Student: The target is a bacterial DUF4242 domain-containing protein: MPKYIIERDIPGAGKLTPTELQGIAQKSCCILHEMGPSIQWLHSYVTGDKVYCIYIADSEQAIRDHAEKGGFPANRIEQITSIIDPTTGD

The starting nanobody, numbered sequentially, is: EVQLVESGGGLVQPGGSLTLSCAASGFIFSLRDMAWYRQAPGKKRELVAYIDFNGSTKYMKSVKGRFTISRDNAKNSVYLQMNSLRAEDTAVYYCAALLVGGKPEYWGQGTLVTVSS

In silico complex, binder last:
């Protein structure tokens, strides 16, 4: 399945408490459980005013559907074609 | 299609009470943060009360202790119980569904509340 990065504009994201983050994650997991195995959340990076989410999904539409169901901003969705790290240079 | 339909507005005397309702459809209501806003003539639309999907609430200062927001996930509805109404509470009241982060995404058409003797 393709891998995607989703940029979400969430003003003040970097000040969200652990409890607030837990609630957001629970909401996402509830929706993903309903949607089934065609979409999987790997992890997210929370920055000052944005959240960058890494997903595996059958299509970009599945990511948009998840966002609509939960009220998650999906300002930009891009397919990840490759991942590199220091070992790629070996 | 997302729809938010407010009801329960009307004319009420100062000190009286009124319950606003908002029926929602077209999204998973139990997973949405919801809010009530109001707009008086010549004024900016302002947040009145907020309820997250877990049931946690927040209120604007001038209504705290007088207004109560609640939700019924089985009926896909959010409510605003307004007590001890004052002339300054006169406004069109709007139901809103929020994005994560608090930005309104969907709005109802509004219901008018008039507090007058």
């Amino acid at each position: 399945m393709p891998k995607y990065i989703i940029e979400r504009d969430i003003p003040g994201a970097g000040k969200l408490t652990p409890t607030e983050l837990q609630g957001i994650a629970q909401k996402s997991c509830c929706i993903l459980h309903e949607m089934g195995p065609s979409i999987q959340w790997l992890h997210s990076y929370v920055t000052g005013d944005k959240v960058y989410c890494i997903y595996i999904a059958d299509s970009e539409q599945a990511i948009r559907d998840h966002a609509e169901k939960g009220g998650f901003p999906a300002n930009r969705i891009e397919q990840i074609t490759s991942i590199i790290d220091p070992t790629t240079g070996d | 299609e997302v729809q938010l339909v407010e009801s329960g507005g009307g004319l009420v005397q100062p000190g009286g009470s009124l319950t606003l309702s908002c029926a929602a459809s077209g999204f998973i209501f139990s997973l949405r943060d919801m809010a009530w806003y109001r707009q008086a003539p010549g004024k900016k639309r302002e947040l009145v009360a907020y309820i997250d999907f877990n049931g946690s609430t927040k209120y604007m200062k001038s209504v705290k202790g007088r207004f109560t927001i609640s939700r019924d996930n089985a009926k896909n509805s959010v409510y605003l119980q307004m007590n001890s109404l004052r002339a300054e509470d006169t406004a069109v009241y709007y139901c809103a569904a929020l994005l994560v982060g608090g930005k309104p995404e969907y709005w109802g058409q509004g219901t008018l509340v008039t507090v007058s003797s």

Tutor: Every structure and outcome here reflects how a prediction model sees the interface, and none is a laboratory measurement.

Student: What does G101I do? The binder's G101, in CDR3, only grazes target I10.

Tutor: It is a predicted loss, so the start remains the running best. The model cannot place this mutant reliably. The loop may need glycine's flexibility or small size.

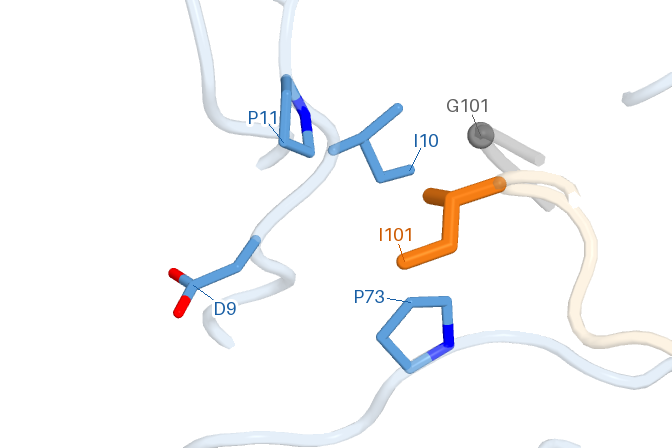
G101I near target I10, P11 and P73, with the old side chain gray, the new one orange and target residues blue. Only one of the repeated predictions is pictured each time, with dashes for its possible hydrogen bonds; a bond that most other predictions lack is treated as absent in the text.

Student: In CDR2, F53 rests against target G23 and K27. How does F53W fare?

Tutor: This mutant is a better predicted binder and becomes the running best. W53 keeps the contact with target K27 and trades G23 for Q26. Its broader ring probably covers those long helix side chains more fully.

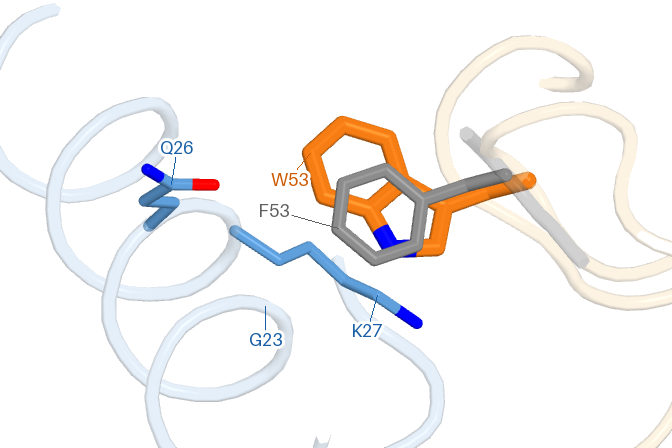
F53W beside target G23, Q26 and K27.

Student: What about W53F/V100A? W53 lies on target Q26 and K27, while V100 meets target I24 and F72 and shares a backbone hydrogen bond with G71.

Tutor: That is a large predicted loss, with no dependable bound arrangement. Position 53 merely returns to its starting residue, which suggests that trimming V100 removes important hydrophobic packing.

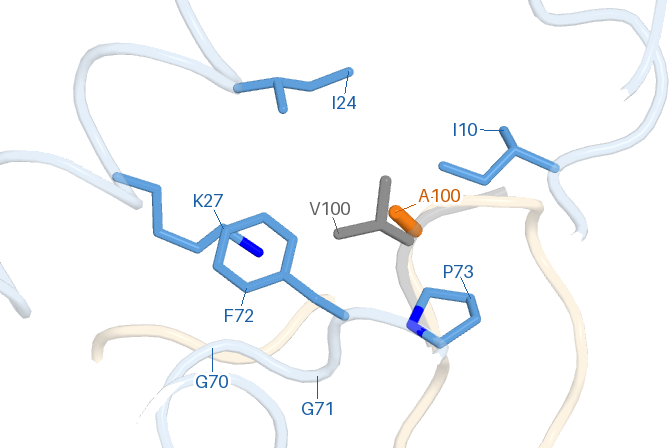
V100A laid onto the earlier design's pose, near target I24, G71 and F72.

Student: And L31W/R32A, in CDR1? L31 touches target I31 and makes a backbone hydrogen bond to K27, and R32 leans on target G71.

Tutor: By the model, this mutant is far less likely to bind, and its position on the target is uncertain. Tryptophan may crowd the helix, or alanine may give up useful packing, but the effects cannot be separated.

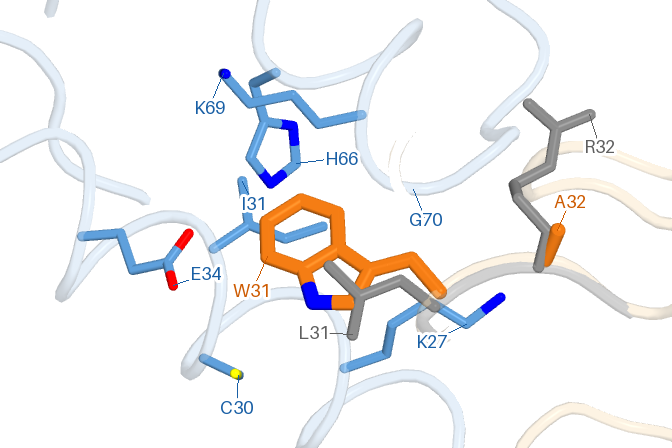
L31W/R32A laid onto the earlier design's pose, near target K27, I31, E34 and G70.

Student: The binder's I28 sits against target K69. What happens with I28T?

Tutor: A predicted gain makes this the running best, with W53 retained. T28 only brushes target K69, but binder L31 now reaches that lysine. A smaller, more polar residue may suit this charged edge and let the loop settle.

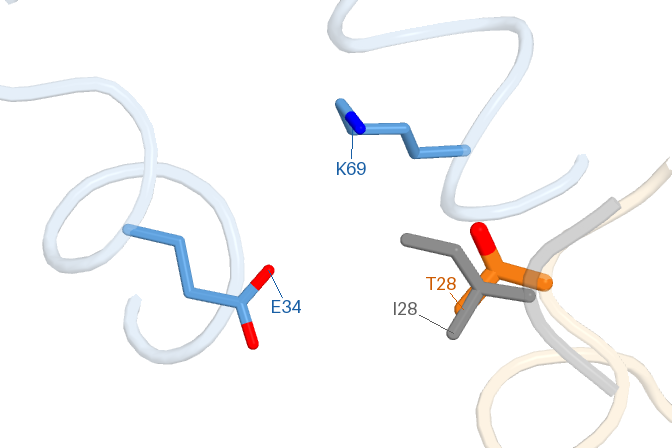
I28T beside target E34 and K69.

Student: How about G101F, at the glycine that hardly meets target I10?

Tutor: It is expected to be a weaker binder. F101 reaches target I10, L16 and I24, but binder L99 loses target P73, and binder W53 shifts from target Q26 to C30. As with isoleucine, a side chain here may disturb the loop, so added hydrophobic contact need not help.

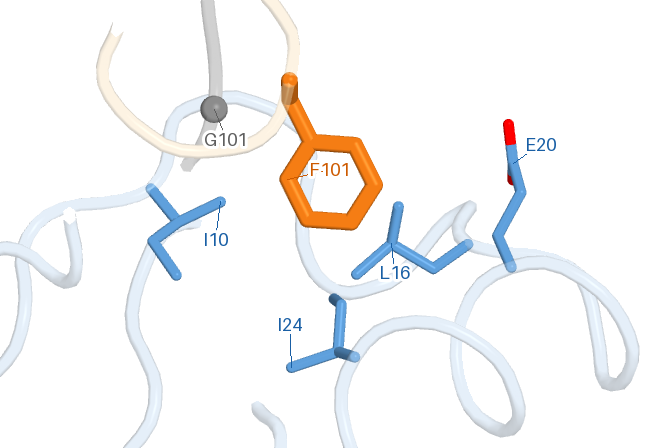
G101F among target I10, L16 and I24.

Student: What comes of N54L/S56R? In CDR2, N54 skims target Q26, and S56 has no consistent partner.

Tutor: The mutant is a much poorer predicted binder, and the model finds no convincing way to seat it. The sparse original contacts do not explain why.

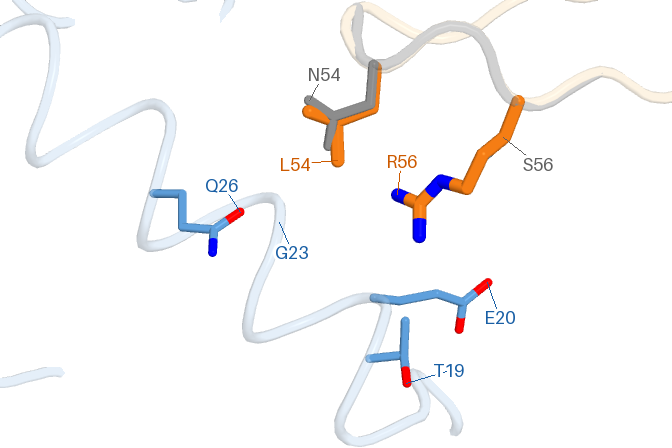
N54L/S56R laid onto the earlier design's pose, near target E20, G23 and Q26.

Student: And V100F? The valine nestles against target I24 and F72, with its backbone bonded to that of G71.

Tutor: The predicted loss is large, leaving no trustworthy complex to inspect. A rigid aromatic ring is probably too bulky for the space that valine occupies.

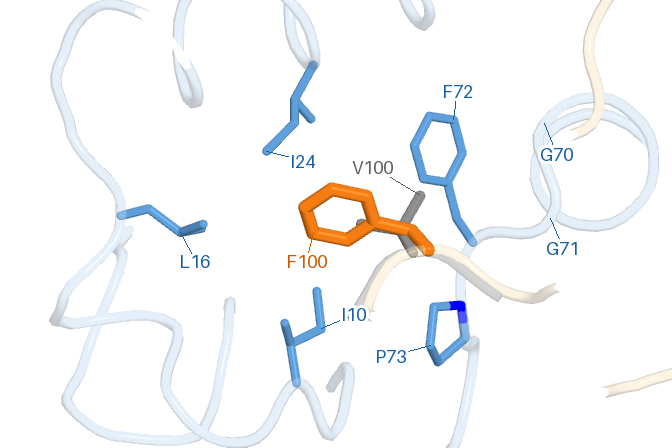
V100F near target I24, G71 and F72.

Student: What does L31Y/N54R do? L31 contacts target I31 and K69 and has its backbone bond to K27, while N54 just reaches target Q26.

Tutor: This mutant is far more likely to bind, by the model, and both changes join T28 and W53 in the running best. Y31 keeps the backbone bond, lies along target K27, C30, I31 and E34, and hydrogen bonds to E34. R54 only grazes target Q26 and C30. Binder T28 also settles against target K69, and binder W53 against target C30. Tyrosine's ring and hydroxyl offer a plausible explanation, though neither change appears alone.

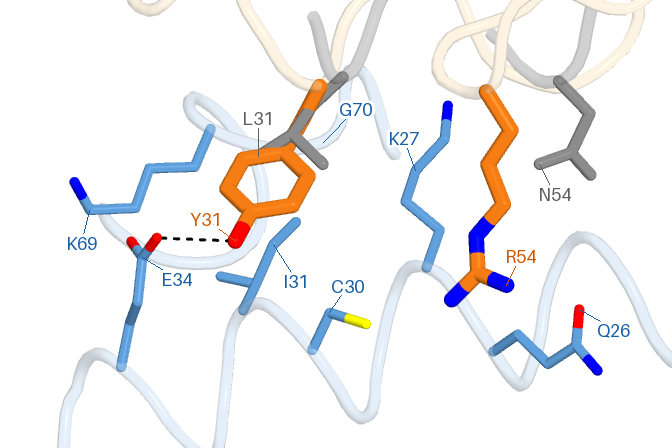
L31Y/N54R beside target Q26, K27, C30, I31 and E34.

Student: Suppose the valine on target I24 and F72 becomes isoleucine, in V100I?

Tutor: The prediction is essentially unchanged, so V100 stays. I100 preserves that packing and the backbone bond to target G71, and adds target I10. The site seems to accept a slightly larger branched side chain without rewarding it.

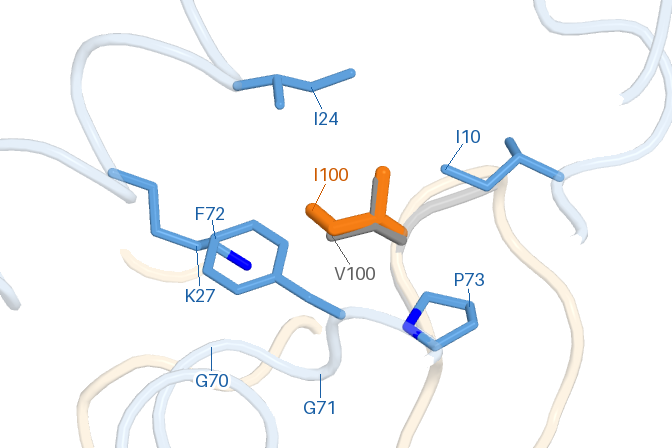
V100I among target I10, I24, G71 and F72.

Student: How does Y31R/L99H fare? Y31 spans the target helix from K27 to E34, and L99 rests on target G71 and P73.

Tutor: It is expected to be a much weaker binder. R31 keeps the backbone bond and target I31, and forms a salt bridge with E34, but loses the packing on K27, C30 and E34. H99 retains leucine's partners, while binder R32 leaves target G70. A salt bridge may not repay the lost ring, although histidine's polarity could also cost something.

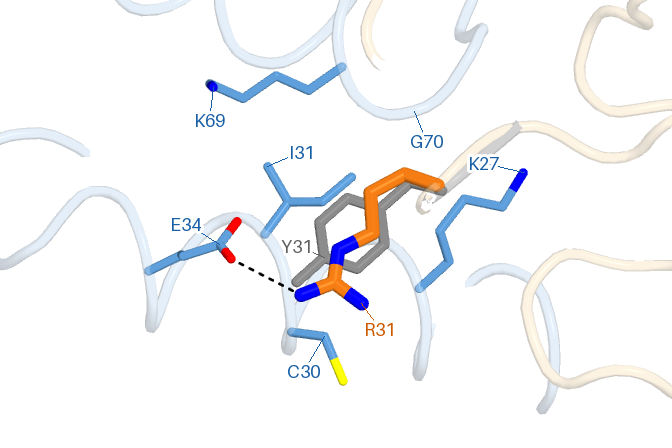
Y31R beside target K27, C30, I31 and E34.

Student: The binder's T28 now lies against target K69. What about T28H?

Tutor: There is no clear predicted gain or loss, and T28 is kept. H28 touches the same lysine, so either polar residue appears adequate here.

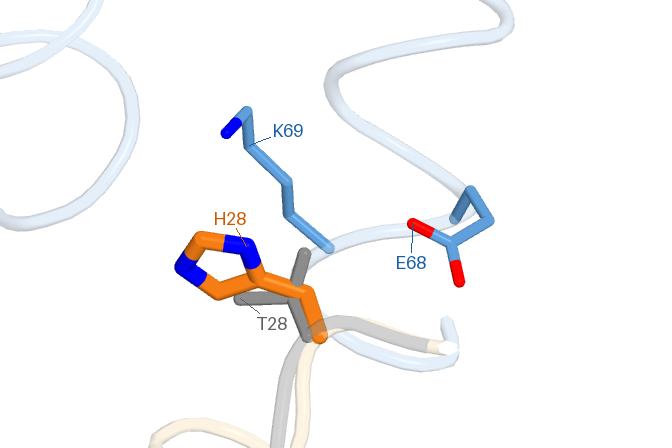
T28H near target E68 and K69.

Student: And F27K? The binder's F27 makes only glancing contact with target E68.

Tutor: By the model, it is about as likely to bind, so F27 remains. Target E68 now packs with the new lysine, forms a salt bridge with binder R32 and hydrogen bonds to binder Y106. However, it also sits near the binder's negatively charged E105, and R32 loses target G70. These effects may cancel.

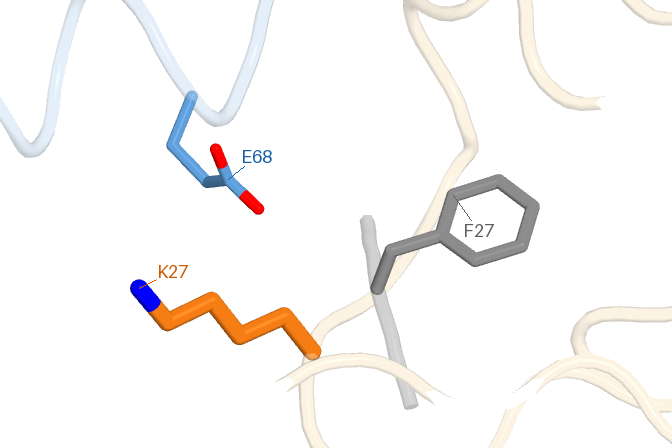
F27K beside target E68.

Student: The binder's D33 forms a salt bridge with target K27. What follows from D33Y?

Tutor: A large predicted loss follows. Y33 finds no lasting contact, and binder R32 slips off target G70. The lysine loses its charge partner, which suggests that this pairing anchors the interface.

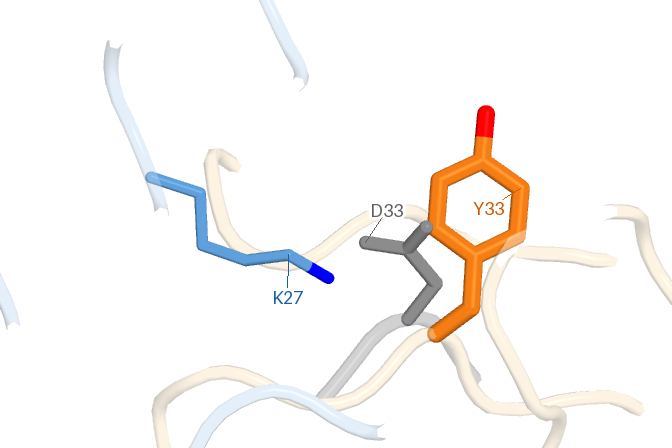
D33Y beside target K27.

Student: What about L99Y, where leucine meets target G71 and P73?

Tutor: This is a comparable predicted binder, and the running best keeps L99. Y99 holds target P73 but not G71. Aromatic rings often sit well on proline, which may make up the difference.

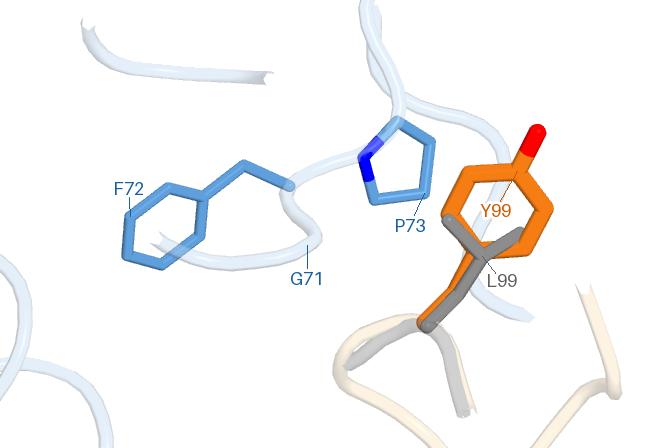
L99Y near target G71, F72 and P73.

Student: How does T28R/R32L do? T28 touches target K69, and R32 lies across target G70 and G71.

Tutor: The model makes it far less likely to bind. R28 has no stable partner, and L32 retains only target G70. Arginine may be repelled by target K69, and leucine may be too short to cover the loop. Both mutants that replace R32 fare badly, but each carries another change.

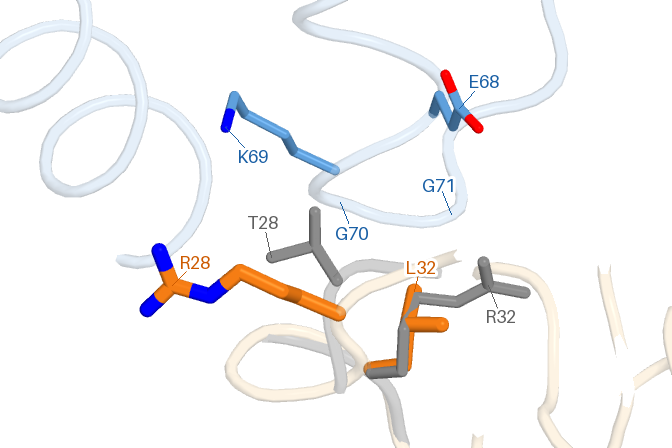
T28R/R32L near target E68, K69, G70 and G71.

Student: And Y31D? The tyrosine covers target K27, C30 and I31, and both touches and hydrogen bonds to E34.

Tutor: That gives a poorer predicted binder. D31 keeps the backbone bond and target I31, but puts a negative charge near E34. Elsewhere, binder V100 gains packing on target G71, and target E68 hydrogen bonds to binder Y106 while nearing the like charge of binder E105. Lost ring contacts and repulsion probably outweigh the additions.

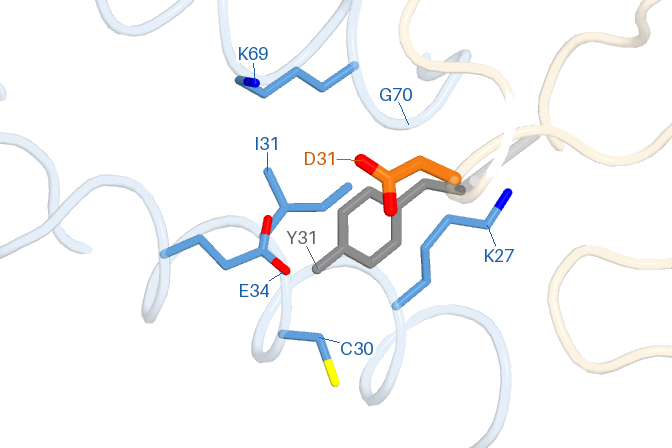
Y31D beside target K27, C30, I31 and E34.

Student: What happens with T28W/W53A? T28 contacts target K69, and W53 covers target Q26, K27 and C30.

Tutor: Binding is expected to be much weaker, and the model settles on no reliable placement. Alanine cannot supply the broad ring at 53, and tryptophan may be too large at 28. Either or both could be responsible.

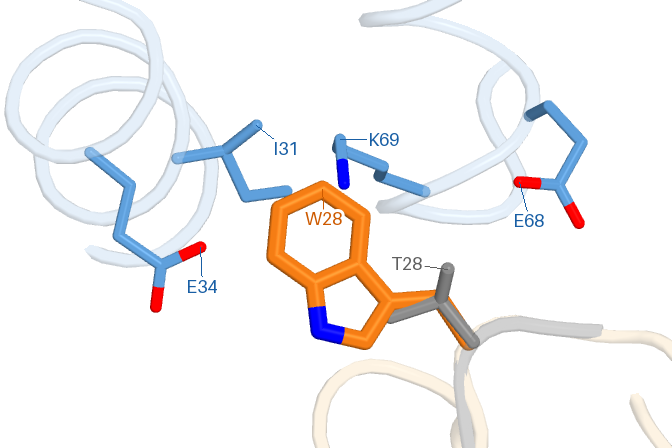
T28W laid onto the earlier design's pose, near target I31, E34, E68 and K69.

Student: Which design comes out best overall?

Tutor: The one carrying I28T/L31Y/F53W/N54R. It is a far better predicted binder than the start, and the model is confident in its interface.

Its sequence is: EVQLVESGGGLVQPGGSLTLSCAASGFTFSYRDMAWYRQAPGKKRELVAYIDWRGSTKYMKSVKGRFTISRDNAKNSVYLQMNSLRAEDTAVYYCAALLVGGKPEYWGQGTLVTVSS

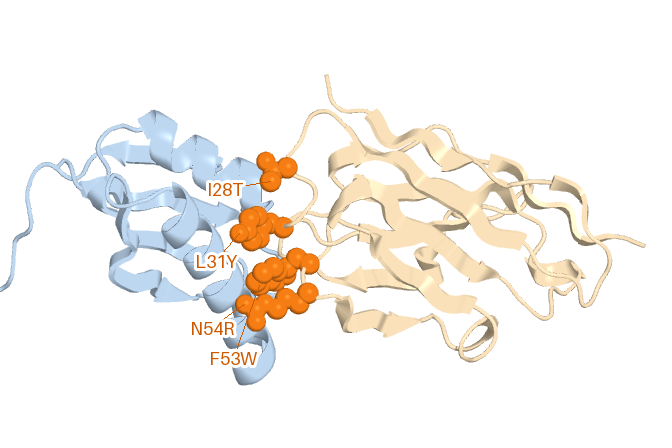
The whole final complex, with the target pale blue, the binder pale orange and the side chains that differ from the start as orange spheres.

Student: So what does this target want from a binder?

Tutor: The predictions favor a binder that holds both the target helix running through I24 to E34 and the stretch from K69 to P73. On the helix, target K27 is central: binder D33 pairs with its charge, while aromatic residues at 31 and 53 lie against it. Tryptophan is favored at 53, and the best design has tyrosine at 31, where it can also hydrogen bond to target E34.

Along the other stretch, the model favors a branched hydrophobic residue at binder position 100, valine or isoleucine, fitted against target I24 and F72 with its backbone bonded to G71. Leucine or tyrosine at 99 covers target P73, and threonine or histidine at 28 suits target K69. Binder R32 seems worth keeping over target G70 and G71, though that evidence comes from paired changes.

The predictions argue against giving up the acid at binder position 33, swapping the ring at 31 for a charged side chain, making 100 much smaller or aromatic, and putting bulk in place of G101. Extra contacts alone do not ensure a predicted gain, especially when they come at the expense of existing ones.